Comparing nanobody variants against an Smr domain-containing protein

The target is an Smr domain-containing protein: MGAVKVKEINLERGKPAVDEAMRKFVNELTTAKRMGFRALVVVHGYGSSGVGGTIKIALQSKLKEGSLRGVIRDYAGGEEWINCKRRFIEVCPQLKDFSTYVEGNRGLTVILLKS

The starting nanobody, numbered sequentially rather than by an antibody scheme, is: EVQLVESGGGVVQPGGSLRLSCAASGFTISYYSMYWYRQAAGIERELIASITSLGSTDYVDSVKGRFTISRDNSENTMYLQMNSLRAEDTGLYYCAKVDPGGIDPVTGDFVFEDVWGQGTLVTVSS

A model of the two together, with the target as the first chain:
């Protein structure tokens, strides 16, 4: 049983097209679940410069549509973290180590995986 | 036709090293998550390492720090460098390509279609 249960991934590095970023996200999500991770910290960026804002919009749209409900327990953007962090940390205690990094960061989304 | 062919297995003493290869044909290895599994006699296959299309690598605790997964996209080949080998590492080693098919509408789980190689035998004995 490994001690590391949180994986950070970066979807905006290399400034990929949005469709490419989403394919890579699904690839990372399925691999993380198979490898036994309990949470992802997804770096996607935000705002109008570069691809960060469009990747964020696409990612959160994909999370909302429910097609991943069998894999994902919950998700929250960094801007929402202050309101949900206790609940997330109860499910995945290792997220405590990421809380300062995540809180208020509009370029991140935290995803809890179903076990 | 999609195929995976493992090679590089052999007999090695404890503390030794081996490098396994997984040559892929019929698909581009860098577009998929690729995996190494191993199977000791009488035990189910155990997932031990992964590499994603982003190049992110992950390992189970029993091999972390000793094994390194990598790939060479120009050769369409994945590797497993195994160092500090132990007797419990003995087994048949498989590479796998896993497509994350569809989503099961009842459970919401991914439905995977696995492609496996034939395996390469690693024996760690004094």

Every structure described here, and every gain, loss or lack of change in binding, is a computational estimate rather than a measurement.

The first candidate carries Tyr35Trp and Asp109Arg. The nanobody's Tyr35, in CDR1, hydrogen-bonds to target Thr31 and lies against Thr31 and Arg34, while Asp109 in CDR3 grazes target Gly70. Predicted affinity decreases sharply, and no reliable binding pose emerges. Tryptophan is bulkier than tyrosine and lacks its hydroxyl, which may matter, as may the charge reversal at 109. The starting design remains the template, the best design so far and the basis for further substitutions.

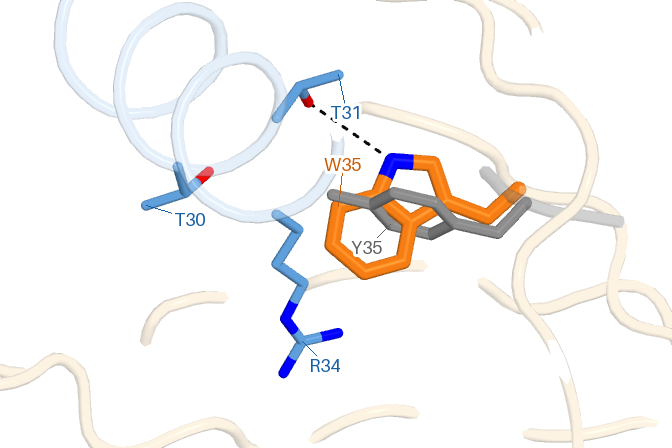
Tyr35Trp beside target Thr30, Thr31 and Arg34, with the old side chain in gray, the new one in orange and target residues in blue. These views use one predicted model apiece and draw its polar contacts as dashes; only those that persist from model to model count as bonds in the text.

Next come Ser50Tyr and Leu54Tyr, both in CDR2. Ser50 touches target Met35, and Leu54 rests against target Lys24 and Glu28. The pair is strongly disfavored by the calculation. The nanobody cannot be placed with confidence, perhaps because two new aromatic rings crowd this side of the interface.

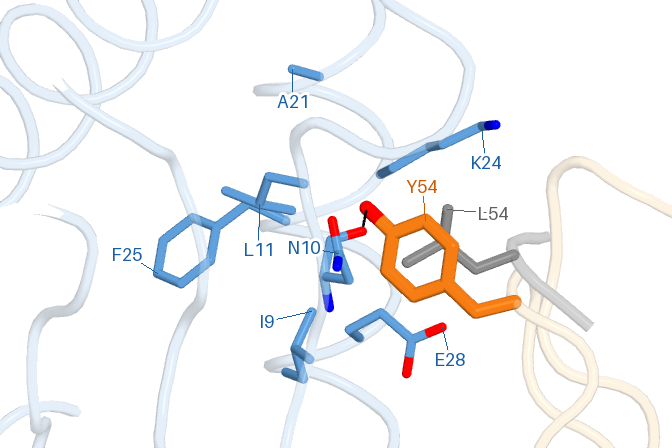
Leu54Tyr with nearby target residues, including Ile9, Leu11, Lys24 and Glu28.

Val98Lys and Phe112Asp alter CDR3, where Val98 contacts target Arg34 and Phe112 contacts target Thr30. Predicted binding is improved, and this candidate becomes the template. Asp112 forms a salt bridge with Arg34, whose hydrogen bond shifts from the nanobody's Tyr37 to Tyr35. Lys98 lies against Arg34 despite their like charges. The new pairing may help, or position 112 may simply suit something smaller than phenylalanine; neither substitution can be credited alone.

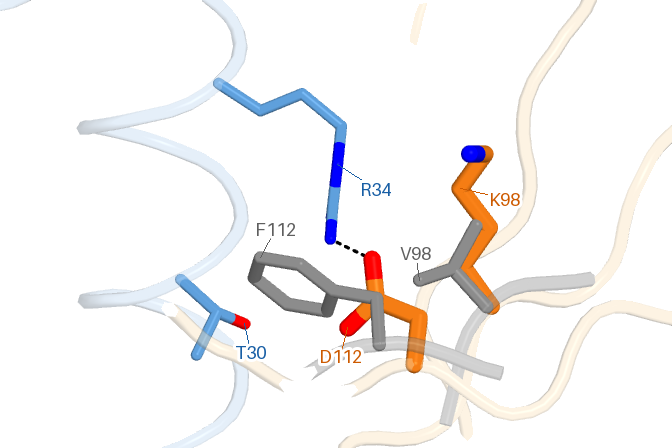
Val98Lys and Phe112Asp beside target Thr30 and Arg34.

Tyr31Phe and Ser53Phe are tried on this template. The backbone of Tyr31 hydrogen-bonds to target Arg23 and Asn27, and Ser53 brushes those residues and target Lys24. The combination is expected to reduce affinity greatly. There is no dependable pose to inspect, but fitting a ring in place of a small serine seems more disruptive than removing a tyrosine's hydroxyl.

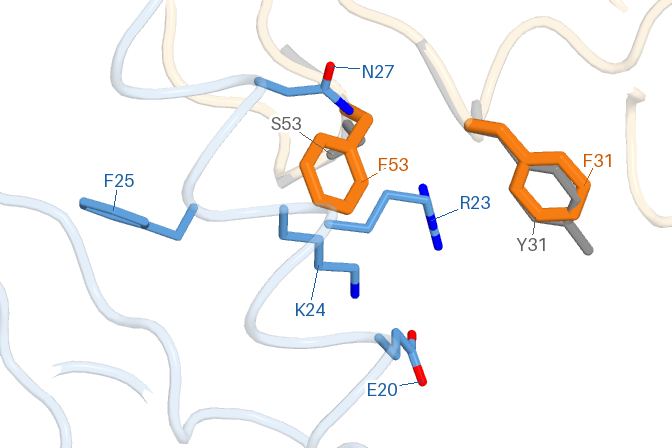
Ser53Phe and Tyr31Phe overlaid on the template's pose, near target Arg23, Lys24 and Asn27.

Another candidate combines Ser53Asp with Asp112Phe. Ser53 sits lightly against target Arg23, Lys24 and Asn27, while Asp112 pairs with target Arg34. Predicted affinity falls steeply, and the binding geometry becomes uncertain. Nearby positive charges do not guarantee that an aspartate will fit, and restoring phenylalanine at 112 may carry its own cost.

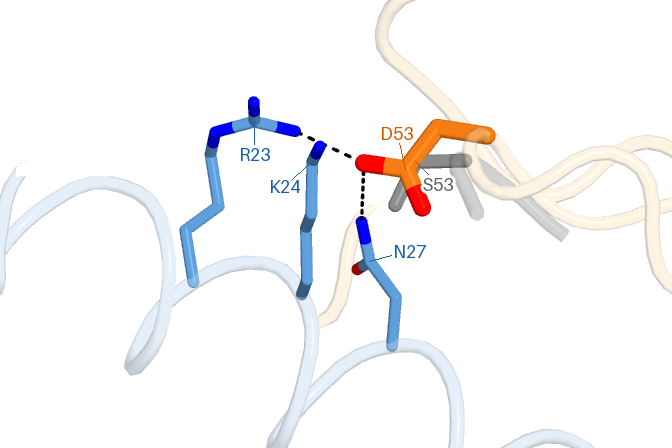
Ser53Asp beside target Arg23, Lys24 and Asn27.

Leu54Asp and Lys98Val replace the leucine against target Lys24 and Glu28 and the lysine against target Arg34. Predicted binding is much reduced, with no trustworthy pose. A plausible cause is that aspartate removes nonpolar surface and brings a negative charge close to Glu28, although the return to valine could contribute.

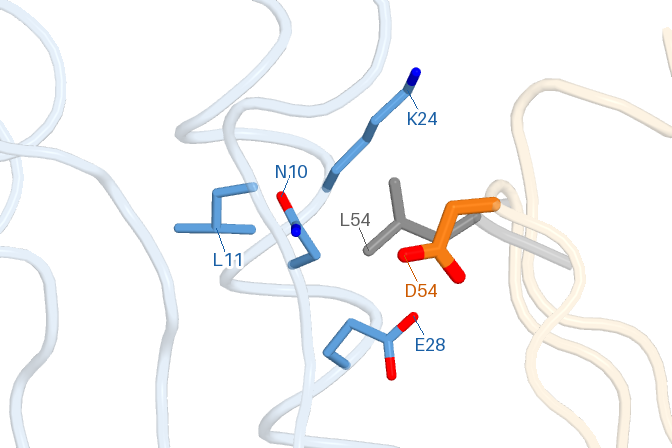
Leu54Asp overlaid on the template's pose, with target Asn10, Leu11, Lys24 and Glu28.

Lys98Val is then paired with Ser33Leu. Ser33 in CDR1 hydrogen-bonds to target Thr31, a helical turn from the Arg34 that Lys98 touches. The calculation strongly disfavors this candidate and leaves its placement unresolved. Leucine cannot make serine's side-chain hydrogen bond and may be too large for the space.

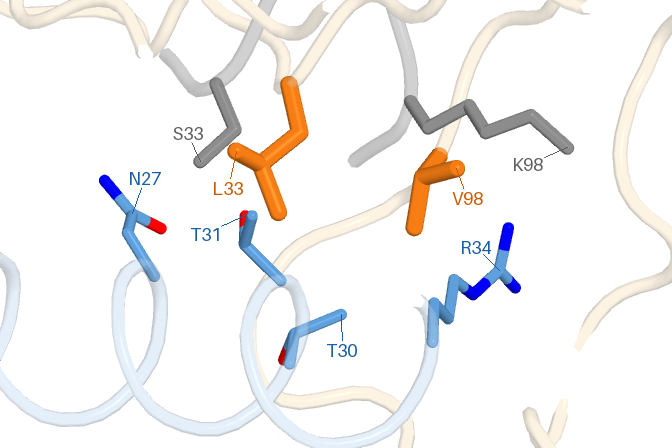
Ser33Leu and Lys98Val along target Asn27, Thr30, Thr31 and Arg34.

Gly101Thr and Val111Ile change two CDR3 residues that make no consistent contact with the target. Predicted affinity increases, so both enter the template. The new residues also lack steady contacts, but the nanobody's Phe110 now packs against target Leu29. Direct contacts at the substituted positions do not explain the gain; an effect on the loop's shape or flexibility is possible.

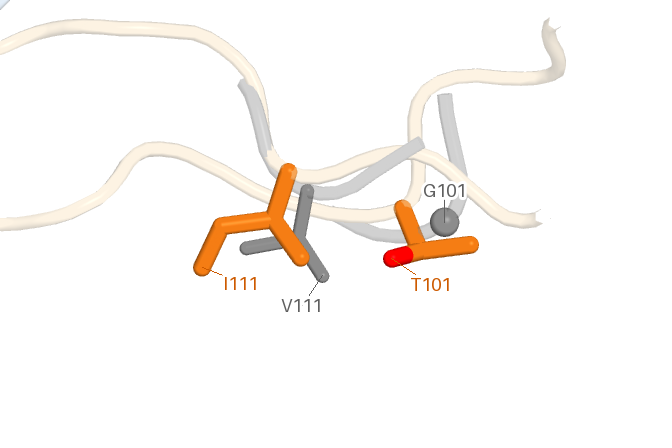
Gly101Thr and Val111Ile, with no target residue close enough to be drawn.

The next pair is Tyr31Ser and Ile103Val. In this template Tyr31 only skims target Asn27, while Ile103 in CDR3 meets target Leu68 and Val71. Predicted binding is essentially unchanged, and the template is kept. Ser31 still skims Asn27, and the shorter Val103 retains the Val71 contact without reaching Leu68. Neither the ring nor the extra methyl group appears essential.

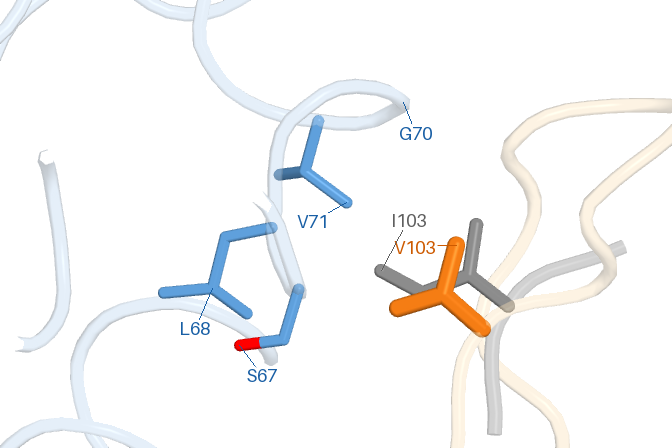
Ile103Val beside target Ser67, Leu68, Gly70 and Val71.

Tyr31Trp and Ser50Tyr enlarge the tyrosine near target Asn27 and the serine against target Met35. A large decrease in affinity is predicted. Trp31 reaches target Arg23, and Tyr50 contacts target Thr31 and Met35. However, the nanobody's Tyr35 and Leu47 lose their packing against target Thr31 and Arg34, respectively, and Asp58 loses its salt bridge to target Lys7. The added bulk seems to make contacts by displacing existing ones.

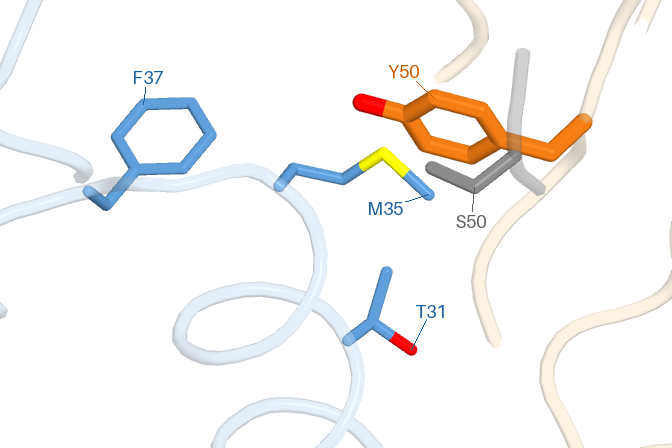
Ser50Tyr beside target Thr31, Met35 and Phe37.

Leu54Phe and Asp58Gly both fall in CDR2. Leu54 touches target Lys24 and Glu28, while Asp58 forms a salt bridge with target Lys7 and lies against Lys7, Met35 and Phe37. Together they are expected to reduce affinity substantially. Phe54 keeps the Lys24 contact but loses Glu28, and Gly58 scarcely reaches Met35. Lost packing at both sites is a likely reason, which a new hydrogen bond from Ser53 to target Asn27 apparently cannot offset.

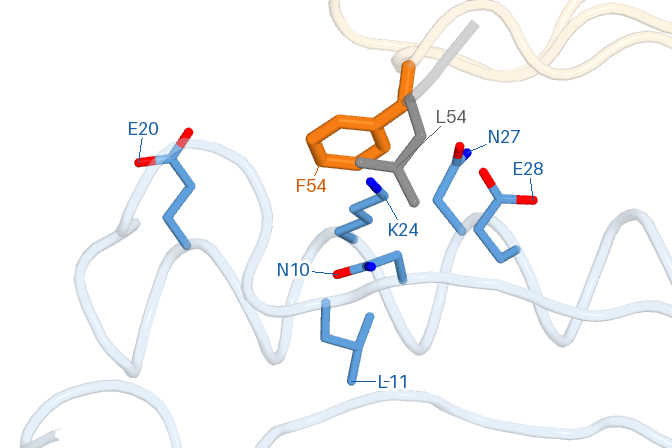
Leu54Phe with target residues including Leu11, Lys24, Asn27 and Glu28.

In the following candidate, Ser50Gly removes the side chain touching target Met35, and Asp109Leu replaces an acid at the edge of target Lys33. Predicted affinity decreases. Gly50 makes only a glancing contact with Met35, and Leu109 has no steady partner. The cost may come from reduced packing, from losing a negative charge near the lysine, or from both.

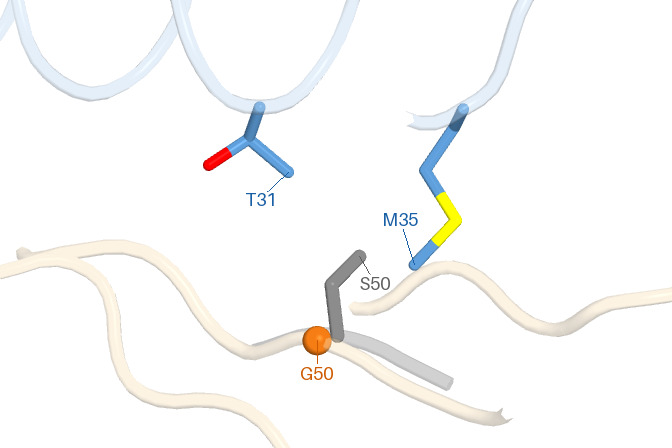
Ser50Gly beside target Thr31 and Met35.

Ile103Val returns alongside Asp112Thr. Ile103 contacts target Leu68 and Val71, and Asp112 holds the salt bridge to target Arg34. The calculation finds about the same binding, so neither is carried forward. Val103 keeps Val71, and Thr112 only brushes target Thr30 and Arg34. Meanwhile, the nanobody's Pro100 gains packing against target Val26, and Phe110 against Leu68. The salt bridge appears dispensable, perhaps because this packing compensates.

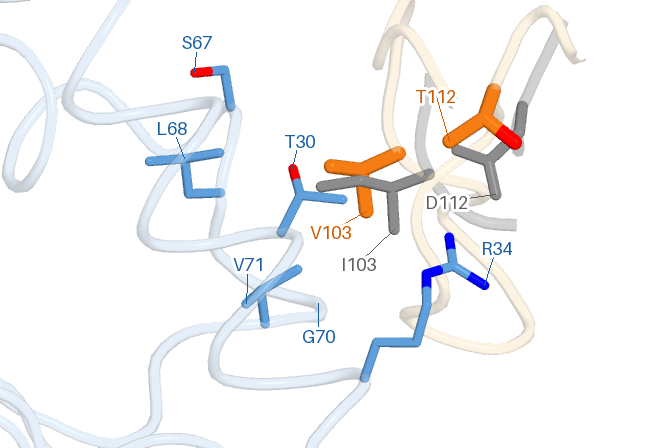
Ile103Val and Asp112Thr with target residues including Thr30, Arg34, Leu68 and Val71.

Asp58Tyr and Asp112Leu replace two acids. Asp58 pairs with target Lys7 and touches Met35 and Phe37, while Asp112 pairs with target Arg34. This candidate is favored by the calculation and becomes the template. Tyr58 spreads across target Lys7, Glu28, Thr31, Ala32, Met35 and Phe37 and hydrogen-bonds to Glu28, while Leu112 rests on target Thr30.

Nearby, Leu54 reaches target Ile9, Ser56 switches its hydrogen bond from target Lys7 to Glu28, and the backbone of the nanobody's Thr57 bonds to Lys7. Ser50 and Ile103 lose their packing against target Met35 and Val71, respectively. Tyrosine plausibly suits this patch by covering nonpolar surface while offering a hydroxyl to Glu28, though its effect cannot be separated from that of Leu112.

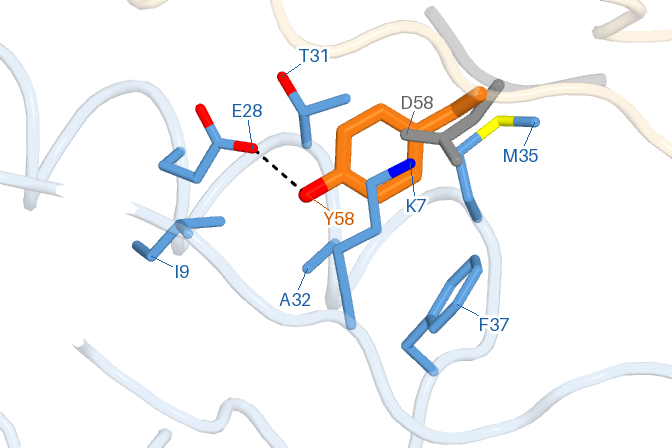
Asp58Tyr among target Lys7, Ile9, Glu28, Thr31, Ala32, Met35 and Phe37.

Ser33Leu and Leu54Asp are now tried together. Ser33 hydrogen-bonds to target Asn27 and Thr31, and Leu54 sits among target Ile9, Leu11, Lys24 and Glu28. Predicted binding is greatly reduced, and no convincing complex results. Each substitution seems to oppose the local chemistry, putting a hydrocarbon at a hydrogen-bonding site and a charge against nonpolar surface.

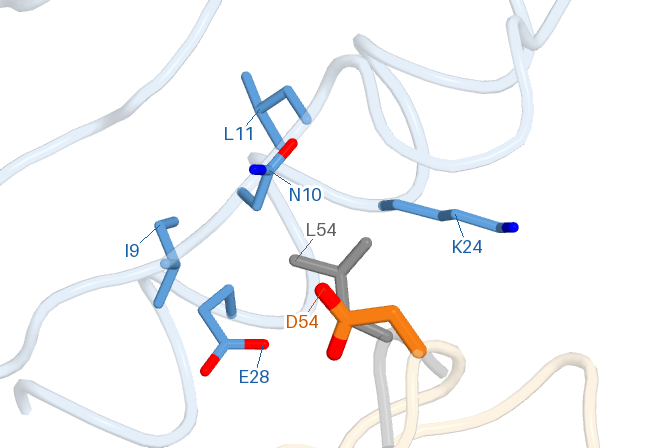
Leu54Asp overlaid on the template's pose, near target Ile9, Leu11, Lys24 and Glu28.

Tyr35Asn and Pro100His both face a target helix, where Tyr35 engages Thr31 and Arg34 and Pro100 lies on Val26 and Thr30. Computed affinity drops markedly, leaving the pose in doubt. Asparagine probably lacks the reach and packing surface of tyrosine, while histidine adds polar bulk and releases proline's constraint on the loop.

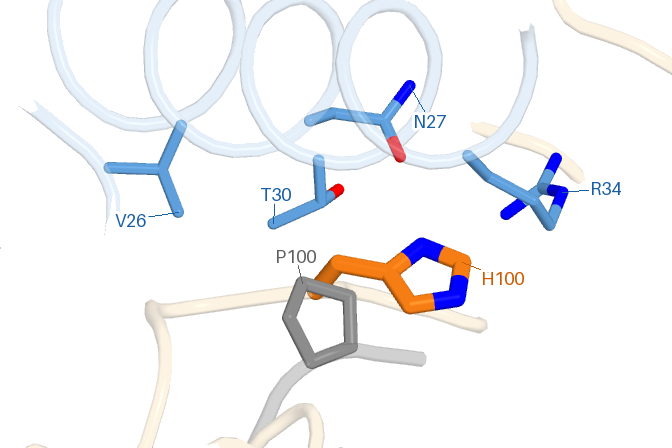
Pro100His beside target Val26, Asn27, Thr30 and Arg34.

Another candidate carries Ser56Asp and Phe110Leu. Ser56 hydrogen-bonds to target Glu28, and Phe110 nestles among target Val26, Leu29, Thr30, Leu68 and Val71. The pair is expected to reduce affinity severely. No pose is reliable, but aspartate could repel Glu28, and leucine may fill the hydrophobic site less completely than the ring.

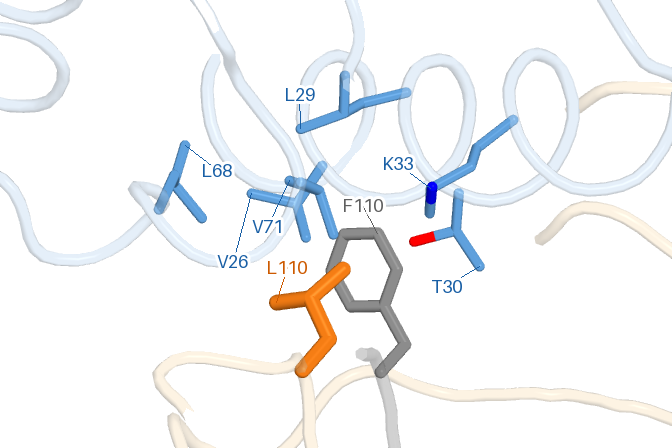
Phe110Leu among target Val26, Leu29, Thr30, Lys33, Leu68 and Val71.

Leu54Phe is next combined with Gly108Leu. Leu54 contacts target Ile9, Leu11, Lys24 and Glu28, while Gly108 in CDR3 grazes target Gly70 and Val71. The calculation heavily disfavors the pair and gives no well-defined complex. Phenylalanine may be the wrong shape for leucine's site, and a side chain at 108 could crowd the target or distort the loop.

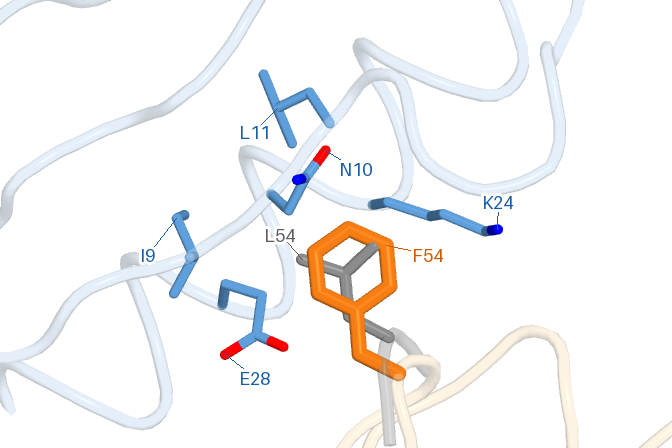
Leu54Phe beside target Ile9, Asn10, Leu11, Lys24 and Glu28.

The best design overall carries Asp58Tyr, Val98Lys, Gly101Thr, Val111Ile and Phe112Leu relative to the start. Its predicted binding is greatly improved, and its interface is modelled with confidence. Its sequence is: EVQLVESGGGVVQPGGSLRLSCAASGFTISYYSMYWYRQAAGIERELIASITSLGSTYYVDSVKGRFTISRDNSENTMYLQMNSLRAEDTGLYYCAKKDPTGIDPVTGDFILEDVWGQGTLVTVSS

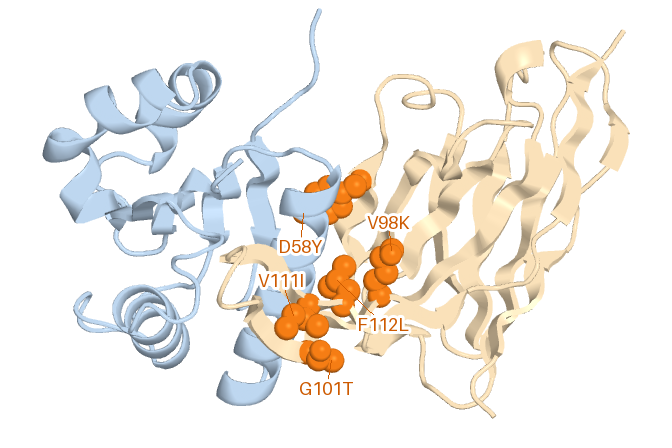
The final complex, with the target in pale blue, the nanobody in pale orange and side chains that differ from the start as orange spheres.

The predictions favor a binder that covers the target helix from Arg23 to Met35 and packs on both sides of it. On one side, that means a tyrosine at nanobody position 58, spanning target Glu28, Met35 and Phe37, and a leucine at 54, near target Ile9 and Leu11. On the other, it means Phe110 between the helix and target Leu68 and Val71, with Pro100 alongside. Along the helix, the favored design uses small hydroxyl side chains at 33, 52 and 56 to bond with target Asn27, Glu28 and Thr31, while its Tyr35, Leu47 and Lys98 surround target Arg34.

Nanobody positions 31, 103 and 112 appear to tolerate smaller side chains, and salt bridges from 58 and 112 seem replaceable by packing. The calculations disfavor candidates with added bulk at 33, 50, 53 or 108, aspartate at 53, 54 or 56, an aromatic ring at 54, glycine at 50 or 58, or replacements for Tyr35, Pro100 or Phe110. Because every candidate changes two residues, these preferences for individual positions remain inferences.